The starting design is a 63-residue minibinder that rests its first and third helices against a mostly loop-built patch of its target, a Streptomycetaceae protein of peptidase inhibitor family I36.

Target sequence: MRRTLMSALTACFAAALTLGGPAAGGASALPSGTAACPSGYLCVWDQINYQGNMYKFSGSNSSWAAWAINNHDSSWYNHGTSGLNACVWQYEGYLGSVKVIRAGTSSPSDSGHAHLGSSNSWGNC

Starting binder: QKKFRKFQKKIFKTLKKNYKEFKTAEEFLEYLKEEAKKNGVDAEDYEEDFDIMVKSWERLRKQ

Predicted starting complex, target first:
């Protein structure tokens, strides 16, 4: 019970005036399910609507073969800090069809790209 | 279709190992058409996917 205000407030930020403001999502247009994705990362979930297991990538990866997300991607969020697109590729080595996720945007589902992701890169897709 | 997916996987394996054997996109496209015929794949049914394959070859050539 004593931690209810602390968990609702996220005490690391500034003003009490903004209790229902920035931390509570007053200015945010992003779905709440994306909150688990740290700044600087592309995040990818194995279920739609940012559900299930989340995997995060700060760099480019030519192969997802080492991770269970390989060919199981279902929702995406580009929380990168460079303004670059995140590119999720159908095949290893940045080949095949590409899903492009613009900086600061998320995709809760995509029937044309779901379960194809095998590599990721940043920038020009 | 399962037949196309098998063909597609075969082509991407060829790209990873042997993309340098093709000097132009046109040469690679002709190879795709010939291999599609050998594997019972009708190229007219998969024009977008063939375009993606050619674009993948071009990307490998530029790296």
């Amino acid at each position: 019970m004593r931690r209810t205000l602390m968990s609702a407030l996220t005490a690391c930020f500034a003003a009490a005036l903004t209790l229902g403001g920035p931390a509570a999502g007053g200015a945010s247009a992003l779905p709440s399910g994306t909150a688990a994705c740290p700044s600087g990362y592309l995040c990818v979930w194995d279920q739609i609507n940012y559900q299930g297991n989340m995997y995060k990538f700060s760099g480019s990866n030519s192969s997802w073969a080492a991770w269970a997300i390989n060919n199981h991607d279902s929702s995406w969020y580009n929380h990168g800090t460079s303004g670059l697109n995140a590119c999720v590729w159908q095949y290893e080595g940045y080949l095949g069809s590409v899903k492009v996720i613009r900086a600061g945007t998320s995709s809760p589902s995509d029937s044309g790209h779901a379960h194809l992701g095998s590599s990721n890169s940043w920038g020009n897709c | 279709q399962k037949k196309f997916r098998k063909f597609q996987k075969k082509i991407f394996k060829t790209l990873k190992k042997n993309y340098k054997e093709f000097k132009t996109a046109e040469e690679f496209l002709e190879y795709l058409k010939e291999e599609a015929k050998k594997n019972g794949v009708d190229a007219e049914d998969y024009e977008e996917d063939f375009d993606i394959m050619v674009k993948s070859w071009e990307r490998l050539r530029k790296q």

On the binder's first helix, Gln8 and Phe12 meet target Tyr91, and Lys16 pairs with target Glu92. On its third, Ile52, Ser56, Arg59 and Leu60 line the target's stretch from Tyr94 to Ser97. All structures and binding outcomes here are computed, not measured.

## Mutant 1

Binder Gln8 lies against target Tyr91 and hydrogen-bonds to it, Phe12 covers target Tyr91, Leu95 and Gly96, and Arg59 touches target Trp89 and bonds to the Tyr94 backbone. With glutamine 8 to glutamate, phenylalanine 12 to tyrosine and arginine 59 to lysine, would the binder hold on more firmly?

Prediction: Yes, more firmly, making this the running best. Glu8 adds a hydrogen bond to target Gln90, Tyr12 covers the same patch, and Lys59 keeps the backbone bond but loses Trp89. A carboxylate accepting two hydrogen bonds may explain the gain, though no edit is tested alone.

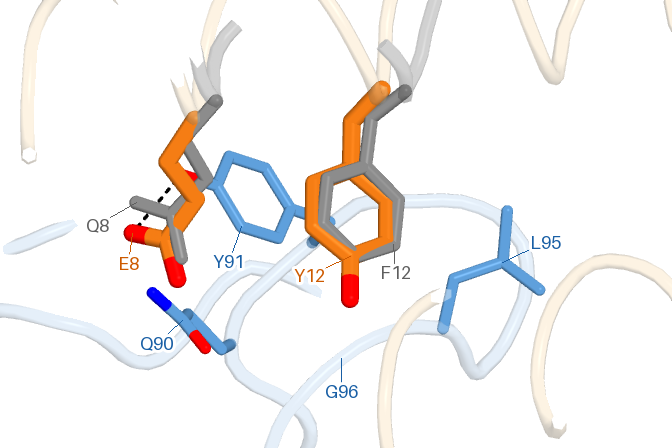
Phenylalanine 12 to tyrosine and glutamine 8 to glutamate, old side chains gray and new orange, with target Gln90, Tyr91, Leu95 and Gly96 in blue. The close-ups each come from a single predicted structure, whose polar contacts are dashed; the discussion ignores those that don't recur across predictions.

## Mutant 2

Binder Lys9 leans on target Tyr91, while Glu47 makes no lasting contact. What happens to binding with lysine 9 to arginine and glutamate 47 to proline?

Prediction: Binding decreases. Arg9 only grazes Tyr91, and Pro47, also off the interface, may disturb the third helix.

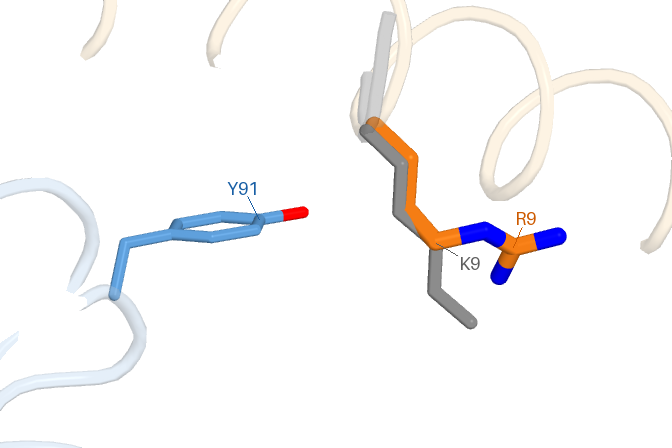
Lysine 9 to arginine, beside target Tyr91.

## Mutant 3

Binder Lys9 touches target Tyr91, and Leu60 meets target Leu95. True or false: lysine 9 to tyrosine with leucine 60 to tryptophan favors binding over the running best?

Prediction: False; it strongly disfavors binding. No reliable bound arrangement emerges, so crowding by the larger rings is only a guess.

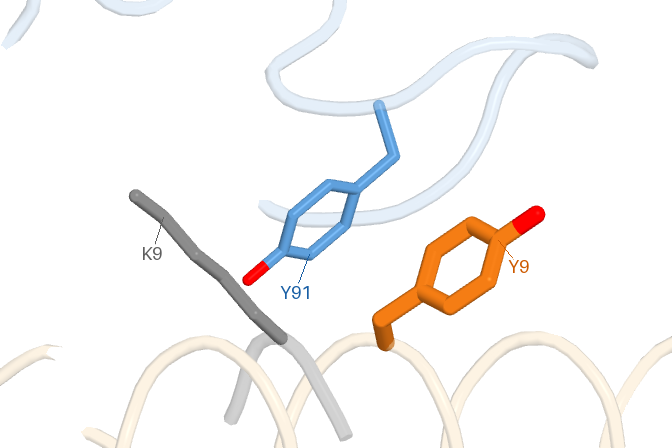
Lysine 9 to tyrosine, beside target Tyr91.

## Mutant 4

Binder Glu8 bonds to target Gln90 and Tyr91, Lys9 touches that tyrosine, and Ile52 sits on target Gly96. Do glutamate 8 to valine, lysine 9 to tyrosine and isoleucine 52 to glutamate strengthen binding?

Prediction: No, binding gets much weaker. The new contacts are uncertain, but valine cannot supply glutamate's hydrogen bonds, and Glu52 brings charge to a nonpolar contact.

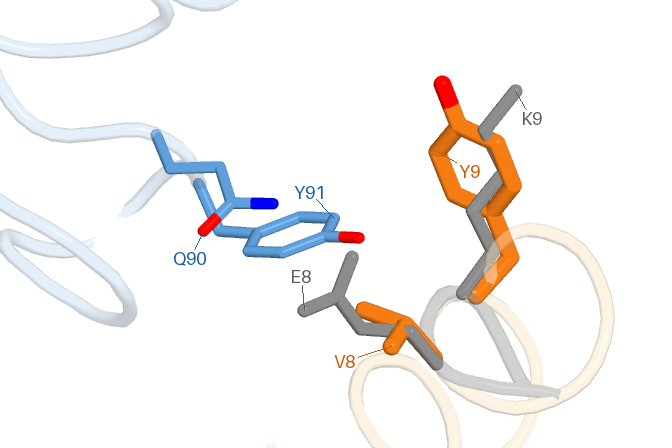
Glutamate 8 to valine and lysine 9 to tyrosine, overlaid on the earlier pose near target Gln90 and Tyr91.

## Mutant 5

Binder Lys9 and Tyr12 share target Tyr91; Tyr12 and Ser56 both meet target Leu95 and Gly96. Is a mutant with lysine 9 to leucine, tyrosine 12 to phenylalanine and serine 56 to tyrosine a poorer binder than the running best?

Prediction: Yes, far poorer, with no dependable placement. Tyrosine may be too bulky where serine approaches the target backbone.

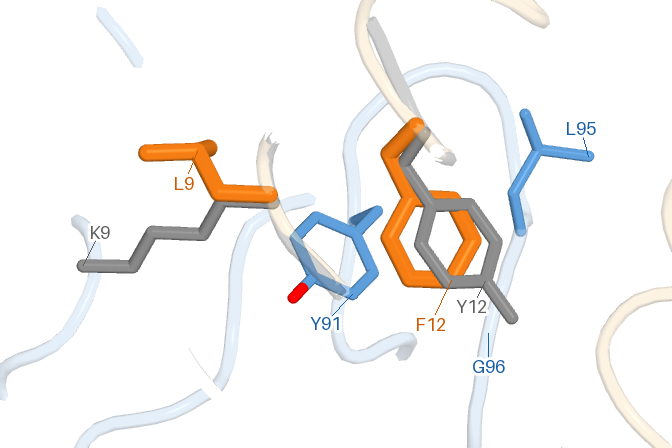
Tyrosine 12 to phenylalanine and lysine 9 to leucine, overlaid near target Tyr91, Leu95 and Gly96.

## Mutant 6

Binder Glu8 and Lys9 both contact target Tyr91, with Glu8 also reaching target Gln90. Could glutamate 8 to valine and lysine 9 to histidine boost affinity?

Prediction: No, they likely reduce it sharply. The binder's position is unresolved; losing Glu8's hydrogen bonds is again a plausible cause.

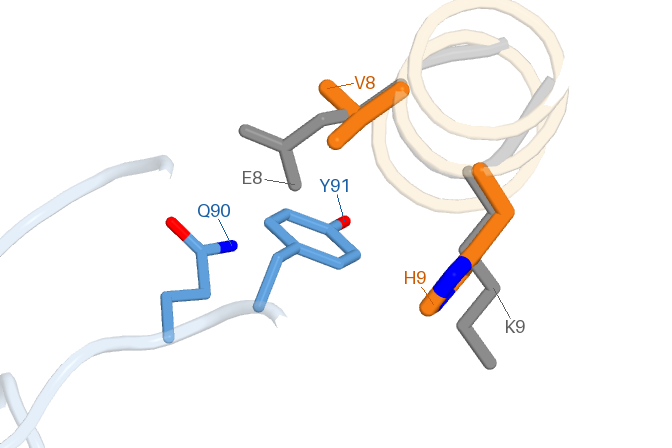
Glutamate 8 to valine and lysine 9 to histidine, overlaid near target Gln90 and Tyr91.

## Mutant 7

Binder Glu8 bonds to target Gln90 and Tyr91, and Lys59 to the target's Tyr94 backbone. Would glutamate 8 to tyrosine and lysine 59 to tyrosine give a firmer hold?

Prediction: No, a much looser one, without a clear docking position. Rigid rings probably cannot reproduce the bonding geometry of these flexible, charged side chains.

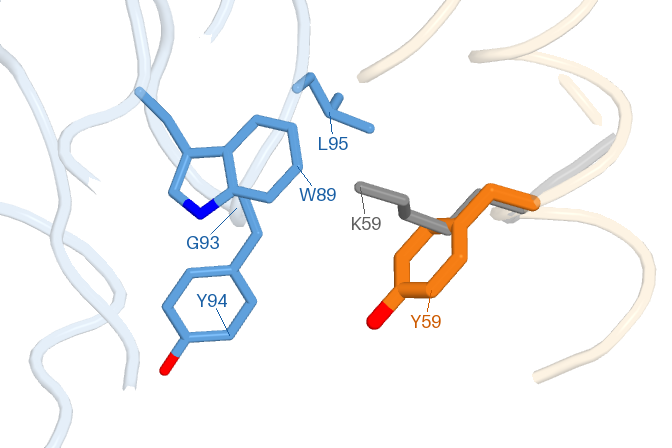
Lysine 59 to tyrosine, overlaid near target Trp89, Gly93, Tyr94 and Leu95.

## Mutant 8

Binder Glu8 engages target Gln90 and Tyr91, while Tyr12 spans target Tyr91, Leu95 and Gly96. What follows from glutamate 8 to threonine and tyrosine 12 to valine?

Prediction: Binding decreases steeply. The contacts cannot be trusted, but both replacements may be too short to reach their partners.

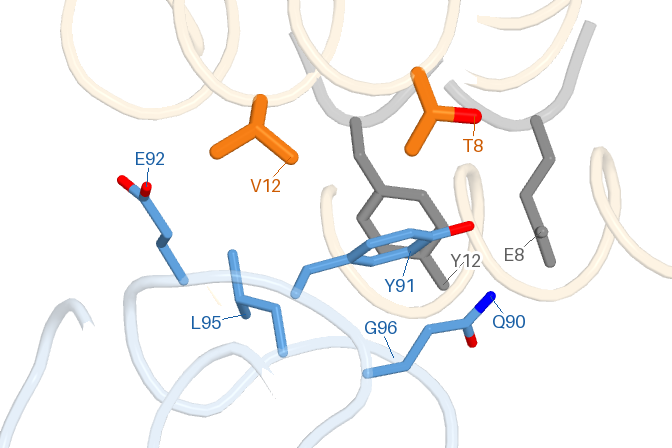
Tyrosine 12 to valine and glutamate 8 to threonine, beside target Gln90, Tyr91, Glu92, Leu95 and Gly96.

## Mutant 9

Binder Lys16 forms a salt bridge with target Glu92, Ile52 touches target Gly96, and Lys59 bonds to target Tyr94. True or false: lysine 16 to asparagine, isoleucine 52 to lysine and lysine 59 to aspartate favor binding?

Prediction: False; they heavily disfavor it, leaving the complex ill-defined. Asparagine cannot form the salt bridge, and aspartate cannot donate lysine's hydrogen bond, so both may contribute.

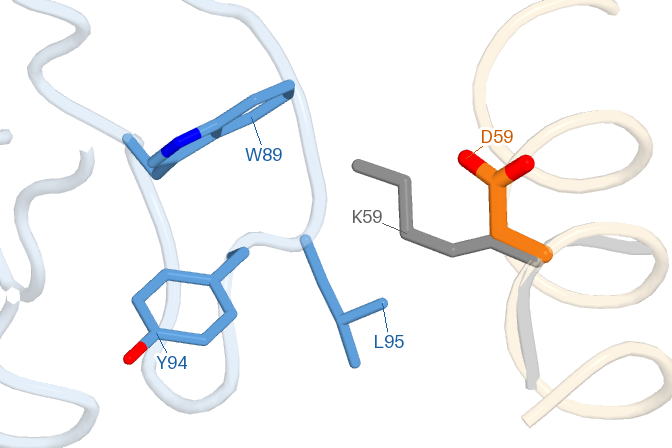
Lysine 59 to aspartate, overlaid near target Trp89, Tyr94 and Leu95.

## Mutant 10

Binder Ser56 touches target Leu95 and hydrogen-bonds to the Gly96 backbone; binder Arg61 has no regular target partner. Do serine 56 to aspartate and arginine 61 to methionine strengthen binding?

Prediction: Yes, and both edits join the running best. Asp56 keeps serine's contacts and Met61 stays off the interface, so the contacts do not explain the gain. Aspartate may be the better hydrogen-bond acceptor.

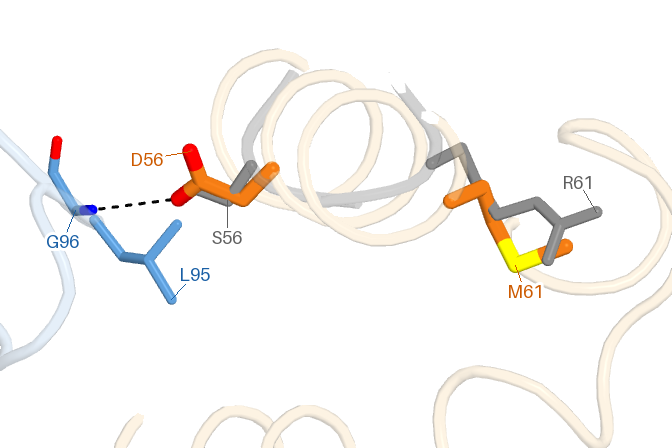
Serine 56 to aspartate and arginine 61 to methionine, with target Leu95 and Gly96.

## Mutant 11

Binder Glu8 and Tyr12 together hold target Gln90, Tyr91, Leu95 and Gly96. Do glutamate 8 to asparagine and tyrosine 12 to threonine make a poorer binder than the running best?

Prediction: Yes, much poorer, with no settled fit. Polar groups alone seem unable to replace glutamate's reach and tyrosine's broad face.

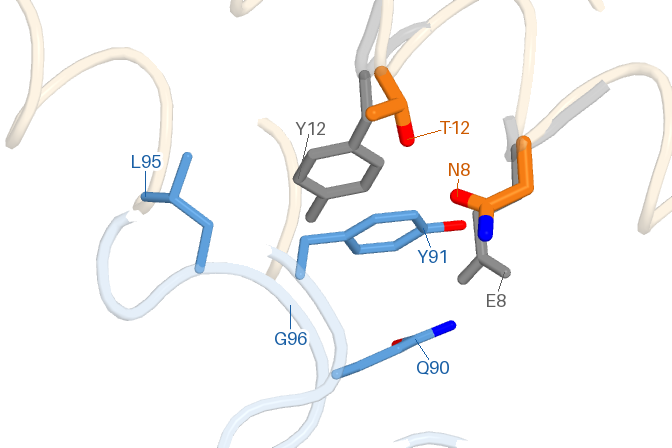
Tyrosine 12 to threonine and glutamate 8 to asparagine, overlaid near target Gln90, Tyr91, Leu95 and Gly96.

## Mutant 12

Binder Tyr12 and Asp56 both contact target Leu95 and Gly96. Could tyrosine 12 to isoleucine and aspartate 56 to glutamate raise affinity?

Prediction: No, it likely falls a long way. The arrangement is uncertain, but isoleucine lacks a flat ring, and glutamate's extra carbon may misalign the backbone bond.

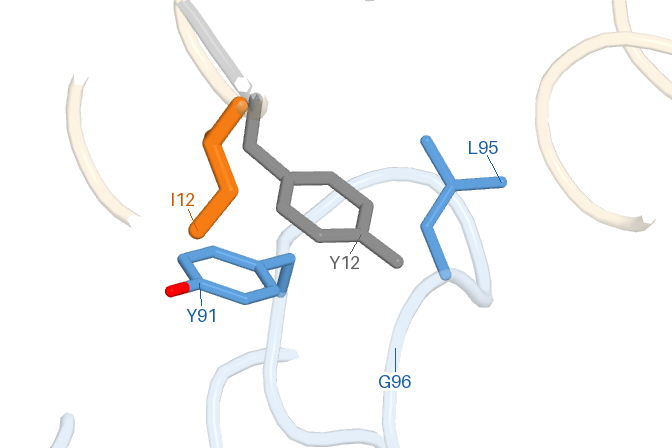
Tyrosine 12 to isoleucine, overlaid near target Tyr91, Leu95 and Gly96.

## Mutant 13

Binder Tyr12 and Leu60 share target Leu95, while Lys16 now only brushes target Glu92. Would tyrosine 12 to phenylalanine, lysine 16 to histidine and leucine 60 to glycine tighten the grip?

Prediction: No, it loosens greatly, and no convincing complex appears. Glycine removes a nonpolar side chain and may destabilize the helix.

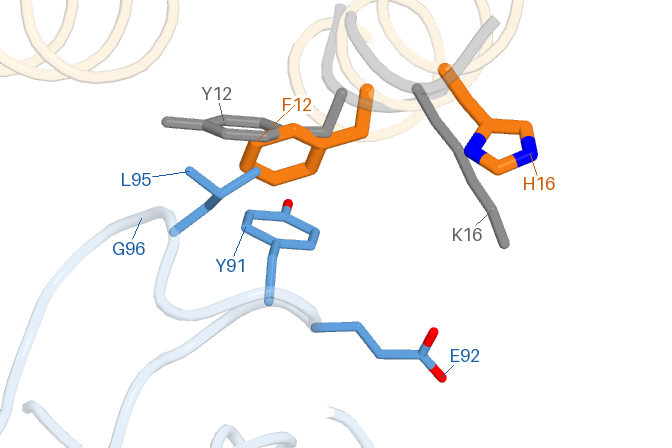
Tyrosine 12 to phenylalanine and lysine 16 to histidine, overlaid near target Tyr91, Glu92, Leu95 and Gly96.

## Mutant 14

Binder Tyr12 covers target Tyr91, Leu95 and Gly96, and Lys59 bonds to target Tyr94. How does binding respond to tyrosine 12 to valine and lysine 59 to methionine?

Prediction: It drops sharply. Placement is unclear, but losing both a ring and a hydrogen-bond donor probably weakens each helix's hold.

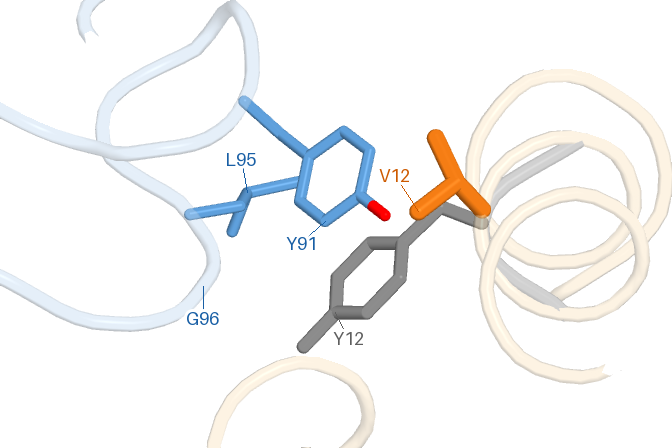
Tyrosine 12 to valine, overlaid near target Tyr91, Leu95 and Gly96.

## Mutant 15

Binder Tyr12, Ile52 and Asp56 converge on target Gly96. True or false: tyrosine 12 to phenylalanine, isoleucine 52 to threonine and aspartate 56 to serine favor binding?

Prediction: False; they strongly disfavor it. All three keep their partners, so the contacts offer no explanation. Two edits restore starting residues, and threonine offers less nonpolar surface; any of them could matter.

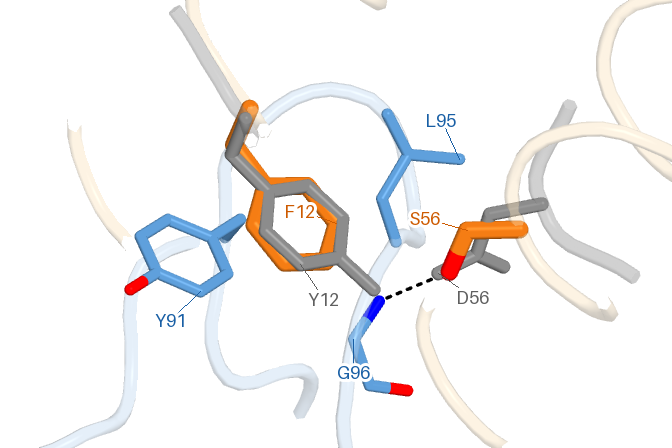
Tyrosine 12 to phenylalanine and aspartate 56 to serine, beside target Tyr91, Leu95 and Gly96.

## Mutant 16

Binder Lys16 skims target Glu92, and Ile52 rests on target Gly96. Do lysine 16 to tyrosine and isoleucine 52 to leucine strengthen binding?

Prediction: Yes, greatly, and both edits are kept. Tyr16 lies against target Glu92 and Gly93, Leu52 retains Gly96, and binder Lys9 regains contact with target Tyr91. A ring probably covers this loop better than a loosely engaged lysine, though leucine, which suits helices, may share the credit.

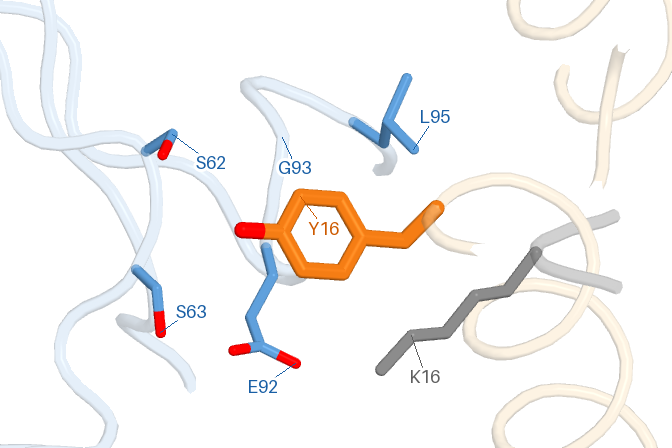
Lysine 16 to tyrosine, with target Ser62, Ser63, Glu92, Gly93 and Leu95.

## What this target wants

The best design overall is mutant 16, which also carries the edits of mutants 1 and 10 and is predicted to bind far better than the start.

Final binder: QKKFRKFEKKIYKTLYKNYKEFKTAEEFLEYLKEEAKKNGVDAEDYEEDFDLMVKDWEKLMKQ

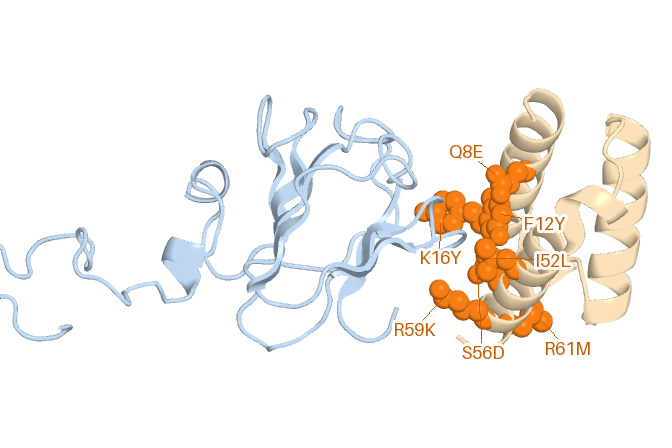
The final complex, target pale blue and binder pale orange, with side chains that differ from the start as orange spheres.

On the binder's first helix, the predictions favor glutamate at 8 to hydrogen-bond with target Gln90 and Tyr91, lysine at 9 alongside Tyr91, and tyrosines at 12 and 16 to cover the loop. On the third, they favor nonpolar leucines at 52 and 60 against target Gly96 and Leu95, plus two partners for the target backbone: a short acceptor, Asp56, and a flexible donor, Lys59.

They disfavor mutants that give up Glu8, shrink Tyr12, put polar residues at 52, lengthen 56, or replace Lys9, Lys59 or Leu60. Because every mutant combines edits, each of these preferences remains an inference.